Designing a minibinder for a DUF7793 protein

The target is a DUF7793 domain-containing protein from Flavobacteriaceae, and the sequence used may be just one domain of it.

Target sequence: MTSEKDIIQFDRAKLWTENGILFCQIRNTNVNLNLEIETLDNYINAVVKLCNGKPMPFLIDLRSSQGTILNPAAKLLAGNNDLKKLRLSEAFIINSIKMKLLINSYKRIFEPVTPFQIFDNLKDGLEYCIKIKNDYYDGER

Starting binder, 87 residues: MSLEERLEKVFKEIQDAVKKFAKKNGGKLSPEGFEEYLKENVSPEKLEKLKEEAEEILKELGFSEEEAEEIYNSVLKFFLNIFEALQ

A model of the two together, with the target as the first chain:
């Protein structure tokens, strides 16, 4: 596939869109994400720019993250009005039970509205996102 | 109920207990303060049950005793940080 996509690369995250899905790959080895709150604003702005007003399922790849990025930043992510309009669903890709516990806690405390599922592999997460995308846009027609 | 579902249920109870501790303490929240709170305000048996059950389920999932303790402490600290930030 040769669709043009803007890739926005940060030190600890890579964000892009492909086939109507927003991808976010996190490579965070530091559990103290709150020390980089300005960086979180940049991540949110990148998502808004990449989606360009089009609601999308989000695929969030956390397999290279060793800590949580969900401390105080979780409240900012959950409460951002632009993300609420764009975030159709979330597929979290993980490789640890610790991350599963943290994600479920984040969703329960801060953001119980957006549908989500947790996967241990990219393929299943992508299939979930494709189904959500197709259901949403088919329902518009 | 699967081991992972049982583990989530145990950590949800721990989270609820941390929330109550945070409301009462109001200050900087630590694992040691939480353990003392449970002993003095709930019961020593409650503390032992929550931690032991979480670590036992983790060991049944294949983690060593040391790994299970690290996971428990990591998740507990996450809860403490969340509720400290919400104050």
């Amino acid at each position: 596939m040769t669709s043009e996509k803007d890739i926005i690369q940060f030190d600890r995250a890579k964000l892009w869109t492909e086939n109507g899905i927003l991808f976010c790959q996190i490579r965070n080895t530091n559990v103290n994400l709150n020390l980089e709150i300005e960086t979180l604003d940049n991540y949110i702005n990148a998502v808004v720019k990449l989606c360009n007003g089009k609601p999308m399922p989000f695929l969030i790849d956390l397999r290279s993250s060793q800590g949580t990025i969900l401390n105080p930043a979780a409240k900012l992510l959950a409460g951002n009005n632009d993300l609420k309009k764009l975030r159709l669903s979330e597929a979290f890709i993980i490789n640890s039970i610790k991350m599963k516990l943290l994600i479920n806690s984040y969703k329960r405390i801060f953001e119980p509205v957006t549908p989500f599922q947790i996967f241990d592999n990219l393929k299943d997460g992508l299939e979930y996102c494709i189904k959500i995308k197709n259901d949403y846009y088919d329902g518009e027609r | 109920m699967s081991l992972e579902e049982r583990l989530e249920k145990v950590f949800k109870e721990i989270q609820d207990a941390v929330k109550k501790f945070a409301k009462k303490n109001g200050g900087k929240l630590s694992p040691e303060g939480f353990e003392e709170y449970l002993k003095e305000n709930v019961s020593p048996e409650k503390l032992e049950k929550l931690k032991e059950e979480a670590e036992e389920i983790l060991k049944e999932l294949g983690f060593s005793e040391e790994e299970a303790e690290e996971i428990y402490n990591s998740v507990l600290k996450f809860f403490l940080n969340i509720f400290e930030a919400l104050q």

The site centers on a helical stretch of the target from Ile97 to Phe110, where hydrophobic side chains lie among polar and positively charged ones. Target residues Ile69, Leu70, Pro72 and Lys75 border it. The binder faces this surface mainly with helices 1 and 4.

All structures and binding outcomes here are computer predictions, and none is a laboratory measurement. Each candidate is made by changing the best design so far, initially the starting binder, and is compared with it.

1. What happens with Phe11→Ile in helix 1 and Ile71→Met in helix 4? Prediction: The candidate underperforms badly in silico and is dropped. Binder Phe11 originally rests against target Leu101, while Ile71 only grazes target Ile97, Lys98 and Leu101. The candidate cannot be placed reliably, so its new contacts are unknown. Losing the large ring may matter, but the two changes cannot be separated here.

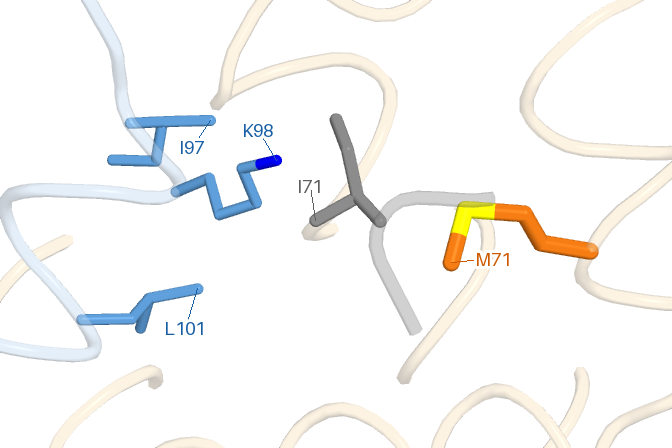
Ile71→Met, overlaid on the earlier pose near target Ile97, Lys98 and Leu101, with the old side chain gray, the new one orange and target residues blue. Dashes in these pictures mark polar contacts in a single prediction; only those that persist from model to model count as bonds in the text.

2. How does Phe78→His in helix 4 fare? Prediction: It underperforms by a wide margin in silico, so Phe78 stays. The phenylalanine lies against target Leu102, whereas histidine yields no trustworthy complex. A smaller, more polar ring probably suits this hydrophobic surface poorly.

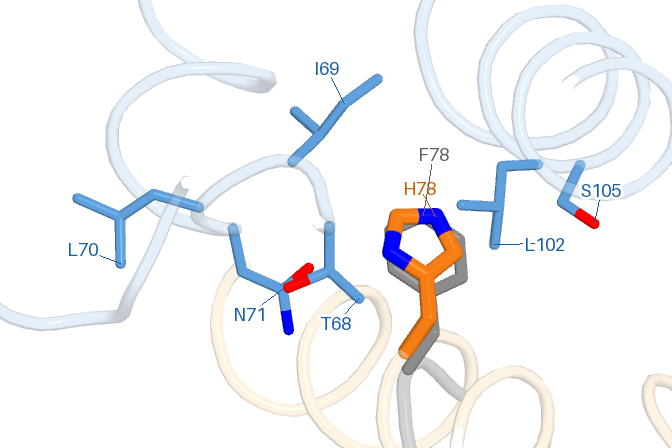
Phe78→His near target Leu70, Leu102 and Ser105.

3. What follows from Lys19→Met in helix 1 with Phe79→Gln in helix 4? Prediction: The pair outperforms the starting binder in silico, and both changes are kept. Binder Phe79 merely leans on target Ser105, but glutamine forms a hydrogen bond with it. Binder Phe78 also gains contact with target Tyr106, and Ile82 with target Ser105. Neither side chain at position 19 touches the target consistently. Giving the serine a polar partner is the likelier explanation, though it is not tested alone.

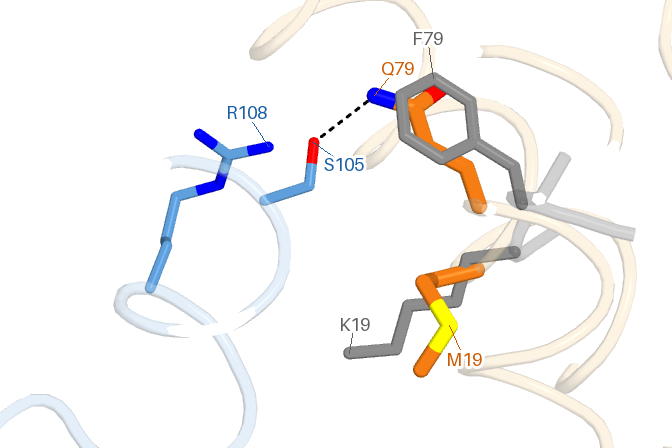
Phe79→Gln and Lys19→Met with target Ser105 and Arg108.

4. What is the effect of Lys12→Leu in helix 1 and Ala85→Val in helix 4? Prediction: This candidate underperforms in silico and is set aside. Leucine keeps the lysine's contact with target Arg108. Valine keeps the alanine's contact with target Pro72, adding one with target Asn71 and a backbone hydrogen bond to target Lys75. Meanwhile binder Glu8 leaves target Leu101 and Asn104 for a salt bridge with target Lys100. The new contacts may come at the cost of how helix 1 sits.

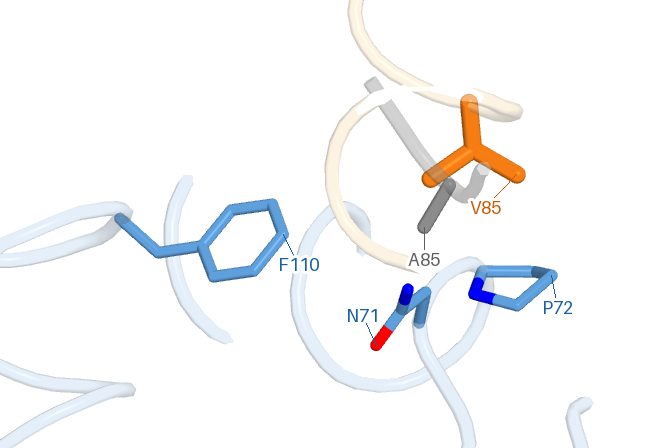
Ala85→Val beside target Asn71, Pro72 and Phe110.

5. What does Phe11→Val in helix 1 do alone? Prediction: In silico, it severely underperforms the best design so far and is discarded. With the ring that covers target Leu101 removed, no dependable pose emerges. This isolates position 11 as sensitive, and suggests that a short, branched side chain cannot fill the space, hydrophobic though it is.

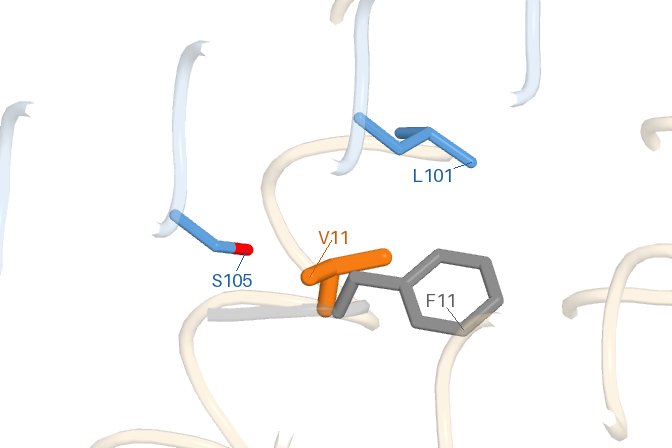
Phe11→Val with target Leu101 and Ser105.

6. How does Val75→Ile in helix 4 compare? Prediction: Isoleucine underperforms in silico, and valine remains. The larger side chain extends the contact from target Leu101 to Leu102, but binder Gln79 loses its hydrogen bond to target Ser105, and Ile82 loses touch with that serine too. The extra methyl group may nudge helix 4 out of position.

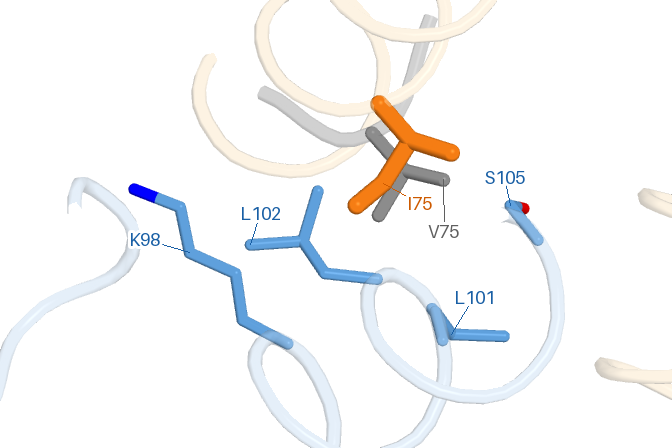
Val75→Ile among target Lys98, Leu101, Leu102 and Ser105.

7. What comes of Phe78→Tyr in helix 4? Prediction: Tyrosine outperforms phenylalanine in silico and is carried forward. The ring still meets target Leu70, Leu102, Ser105 and Tyr106, though no longer Thr68, and binder Met19 now reaches target Ile109. Unlike histidine, tyrosine preserves the six-membered ring, which probably maintains the fit. No hydrogen bond appears for its hydroxyl, so the contacts do not fully explain the gain.

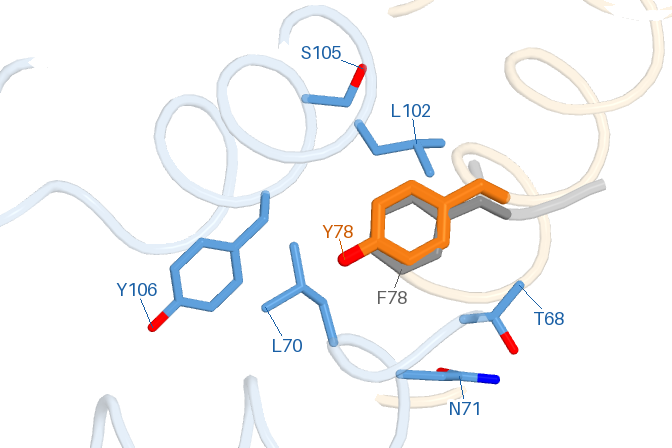
Phe78→Tyr with target Leu70, Leu102, Ser105 and Tyr106.

8. What about Phe11→Leu in helix 1 together with Gln79→Ser in helix 4? Prediction: The candidate heavily underperforms in silico and is not kept. The changes replace the ring on target Leu101 and shorten the hydrogen-bond partner of target Ser105, and the resulting pose is too uncertain to read. Either could be responsible, but isoleucine, valine and leucine at position 11 have now all accompanied large losses.

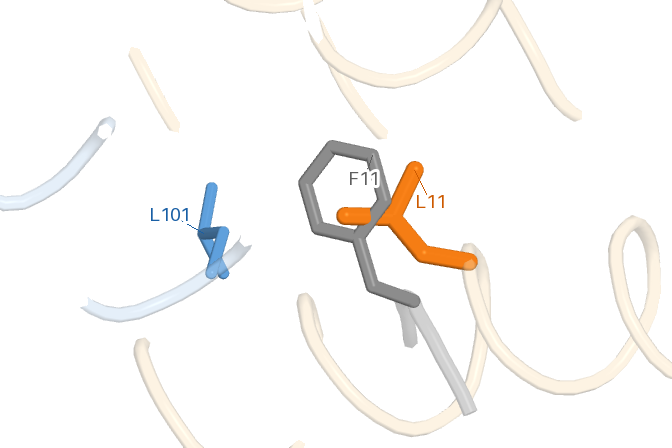
Phe11→Leu next to target Leu101.

9. How do Gln15→Asp in helix 1 and Ile71→Phe in helix 4 fare? Prediction: Together they underperform markedly in silico, and both are dropped. Aspartate still bonds to target Ser105 and touches Ile109, and it replaces glutamine's hydrogen bond to target Arg108 with a salt bridge. Phenylalanine spreads beyond target Lys98 onto Ile97 and Leu101. However, binder Glu8 trades its bonds with target Asn104 and Arg108 for a salt bridge to Lys100. Crowding at position 71 or a partly buried charge at 15 might outweigh the added contacts.

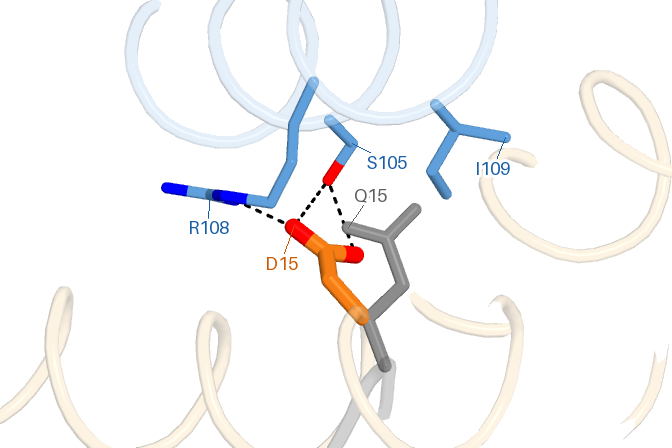
Gln15→Asp facing target Ser105, Arg108 and Ile109.

10. What results from Glu8→Val and Ala22→Gly in helix 1, plus Asn81→Met in helix 4? Prediction: This combination outperforms the best design so far in silico, and all three changes are adopted. Binder Glu8 touches target Leu101 and bonds to Asn104 and Arg108, while valine simply rests on Asn104. Target Arg108 instead gains a salt bridge with binder Asp16 and a backbone hydrogen bond with Lys12, and binder Ala85 meets target Pro72. Position 22 stays off the interface, and position 81 goes from brushing target Asn71 to brushing Leu70. The new arrangement around the arginine may help, but no single change can take the credit.

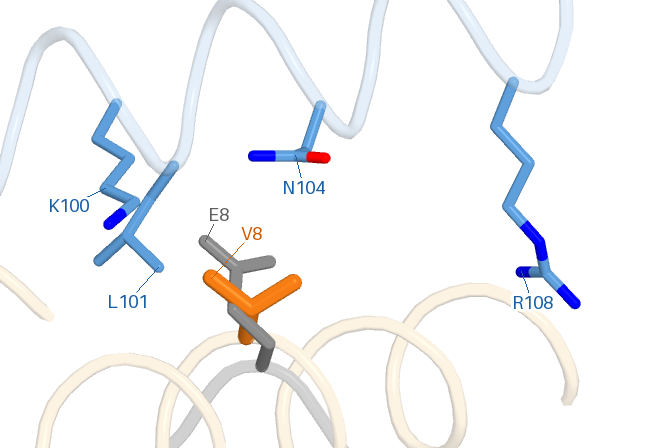
Glu8→Val near target Lys100, Leu101, Asn104 and Arg108.

11. What happens when Gln15→Trp in helix 1 joins Glu70→Asp and Ile71→Phe in helix 4? Prediction: The trio underperforms drastically in silico and is abandoned. Beforehand, binder Gln15 hydrogen-bonds to target Ser105 and Arg108, Glu70 pairs with target Lys98, and Ile71 skims the surface nearby. Afterward, no credible pose is found. Two bulky rings could crowd the interface, and the shorter acid might not reach the lysine.

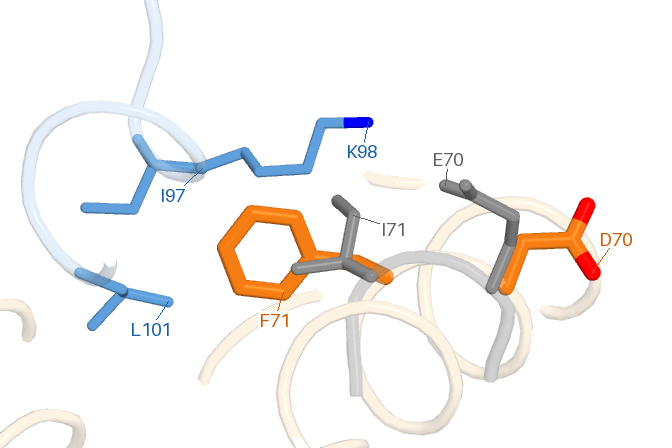
Ile71→Phe and Glu70→Asp, overlaid on the earlier pose near target Ile97, Lys98 and Leu101.

12. How does helix 4 respond to Glu70→Arg, Tyr78→Leu and Gln79→Glu? Prediction: The candidate greatly underperforms in silico, leaving the best design so far in place. Arginine gives up the salt bridge to target Lys98, as expected of like charges. Leucine holds on to target Leu102 but loses the tyrosine's contacts with Leu70, Ser105 and Tyr106. Glutamate retains the hydrogen bond to target Ser105, making the lost ring and charge pair the likelier causes.

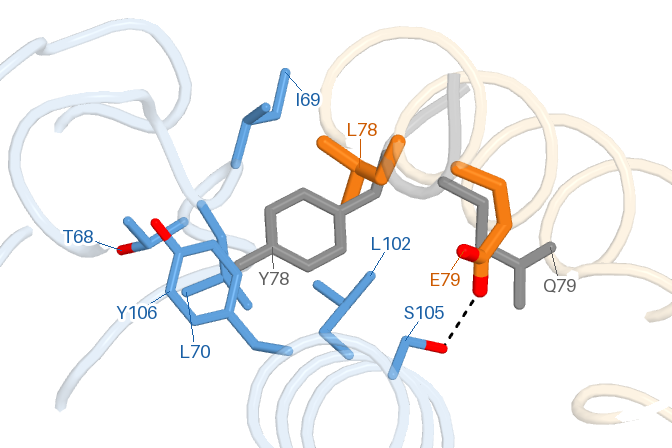
Tyr78→Leu and Gln79→Glu with target Leu70, Leu102, Ser105 and Tyr106.

13. What do Lys12→Leu in helix 1 and Leu86→Ala in helix 4 bring? Prediction: They roughly match the best design so far in silico and are not adopted. Position 12 keeps its backbone hydrogen bond to target Arg108 and adds contact with Asn104. Position 86 loses target Ile109 but still touches Phe110. Leucine at 12 appears tolerable here, which casts some suspicion on Ala85→Val in candidate 4, although the surrounding design differs.

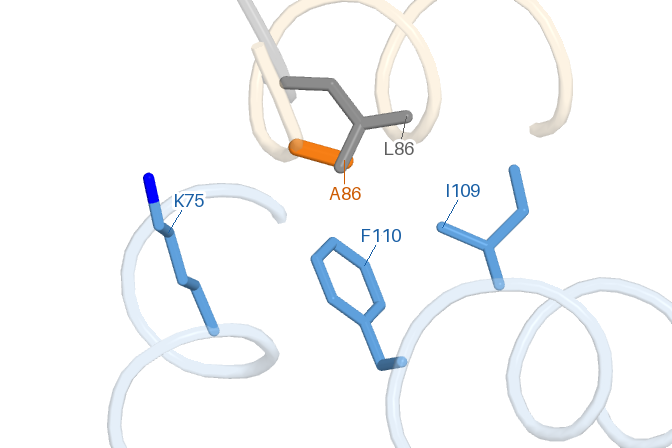
Leu86→Ala near target Lys75, Ile109 and Phe110.

14. What is the outcome of Glu4→Val, Leu7→Ile and Gln15→Lys, all in helix 1? Prediction: In silico, the candidate underperforms sharply, and none is retained. Binder Glu4 normally forms a salt bridge with target Lys100, Leu7 covers target Ile97 and Leu101, and Gln15 bonds to target Ser105 and Arg108. The candidate's placement is unreliable. Removing an acid and adding a lysine near the arginine plausibly ill suits this positively charged surface, though the altered shape at position 7 may also contribute.

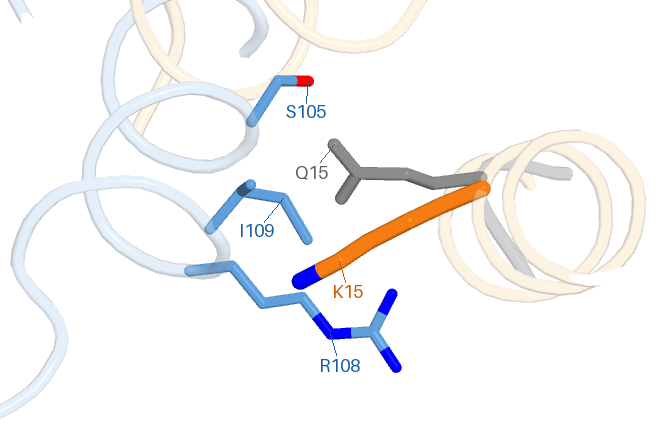
Gln15→Lys, overlaid on the earlier pose beside target Ser105, Arg108 and Ile109.

15. How do Asn25→His in helix 1, Glu55→Ile in helix 3 and Ile82→Leu in helix 4 compare? Prediction: The result is about level in silico, so nothing is carried forward. Positions 25 and 55 make no lasting contact with the target before or after. At 82, leucine keeps target Ser105 and Phe110 while exchanging Ile109 for Tyr106, apparently an even trade.

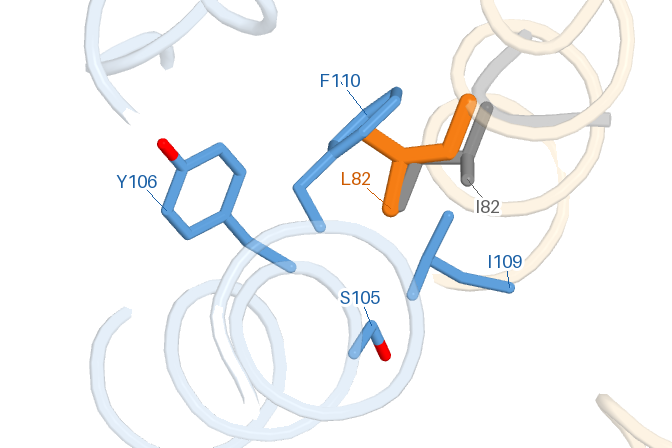
Ile82→Leu with target Ser105, Tyr106, Ile109 and Phe110.

16. And Ile82→Leu in helix 4 by itself? Prediction: It performs on a par in silico, and Ile82 stays. Here leucine keeps target Ser105, Ile109 and Phe110 and adds Tyr106. This patch seems to accept either hydrophobic shape.

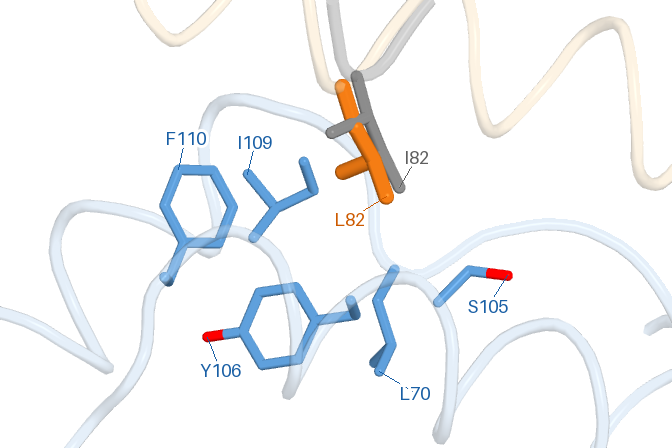
Ile82→Leu among target Leu70, Ser105, Tyr106, Ile109 and Phe110.

17. What does Leu86→Ala in helix 4 do alone? Prediction: The two designs are essentially tied in silico, and Leu86 remains. Alanine still meets target Phe110, but both it and binder Gln15 lose contact with target Ile109. Bulk at this end of the helix therefore seems dispensable.

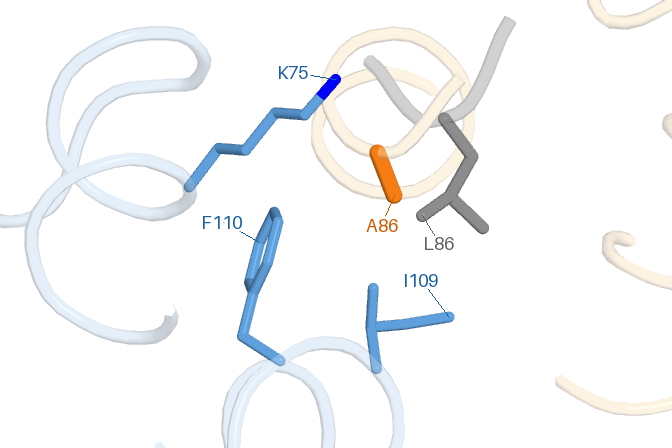
Leu86→Ala beside target Lys75, Ile109 and Phe110.

18. What follows from Gln15→Ala in helix 1 with Ser74→Thr and Met81→Ala in helix 4? Prediction: The candidate is comparable in silico and is not taken up. Alanine at 15 touches target Ile109 but gives up the hydrogen bonds to Ser105 and Arg108. Thr74 sits more firmly on target Lys98 than serine does, and position 81 swaps a glancing contact with target Leu70 for a backbone hydrogen bond to Asn71. Either Gln15's bonds are not essential or the other changes compensate.

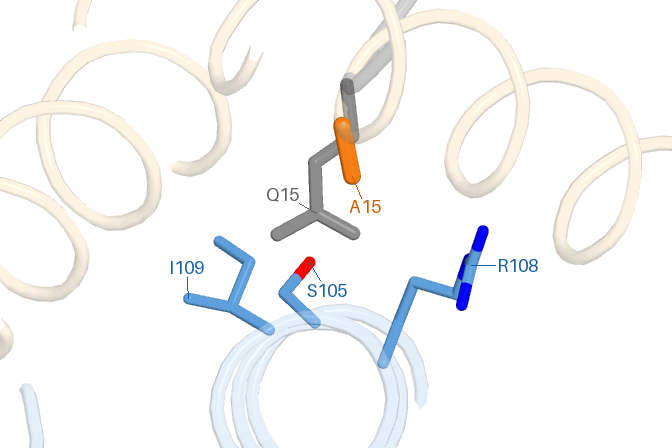
Gln15→Ala with target Ser105, Arg108 and Ile109.

The best design overall is candidate 10, which carries Glu8→Val, Lys19→Met, Ala22→Gly, Phe78→Tyr, Phe79→Gln and Asn81→Met. It far outperforms the starting binder in silico, and its interface is predicted with confidence.

Final sequence: MSLEERLVKVFKEIQDAVMKFGKKNGGKLSPEGFEEYLKENVSPEKLEKLKEEAEEILKELGFSEEEAEEIYNSVLKYQLMIFEALQ

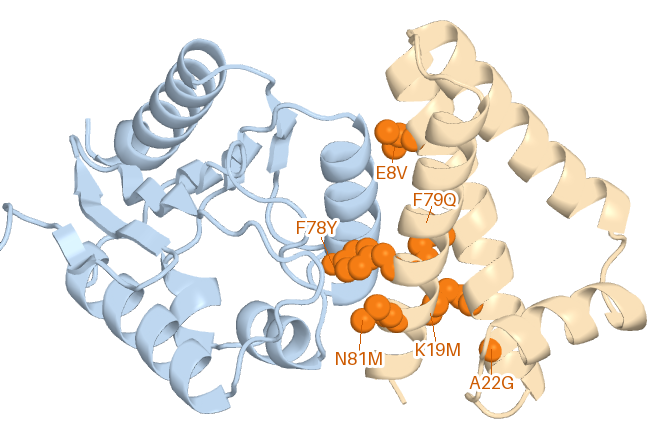
The final complex, with the target pale blue, the binder pale orange and the side chains that differ from the start shown as orange spheres.

The predictions favor large aromatic rings at two binder positions: phenylalanine at 11, over target Leu101, and tyrosine at 78, against target Leu70, Leu102 and Tyr106. They prefer valine to isoleucine at 75. Isoleucine or leucine serves at 82, beside target Ile109 and Phe110, while 86 tolerates alanine. Binder Leu7 and Phe63 cover target Ile97, though neither is tested alone.

Around these hydrophobic contacts, the favored design offers binder Gln79 to target Ser105, a compact valine at 8, and acidic residues at 4, 16 and 70 for target Lys100, Arg108 and Lys98. Position 15 accommodates glutamine or, alongside other changes, alanine.

The clearest things to avoid are a small side chain at 11, histidine at 78 and extra bulk at 75. Less certainly, because they come in combinations, the predictions disfavor a charge or bulky ring at 15, phenylalanine at 71, leucine at 78, valine at 85 and loss of the acids at 4 and 70.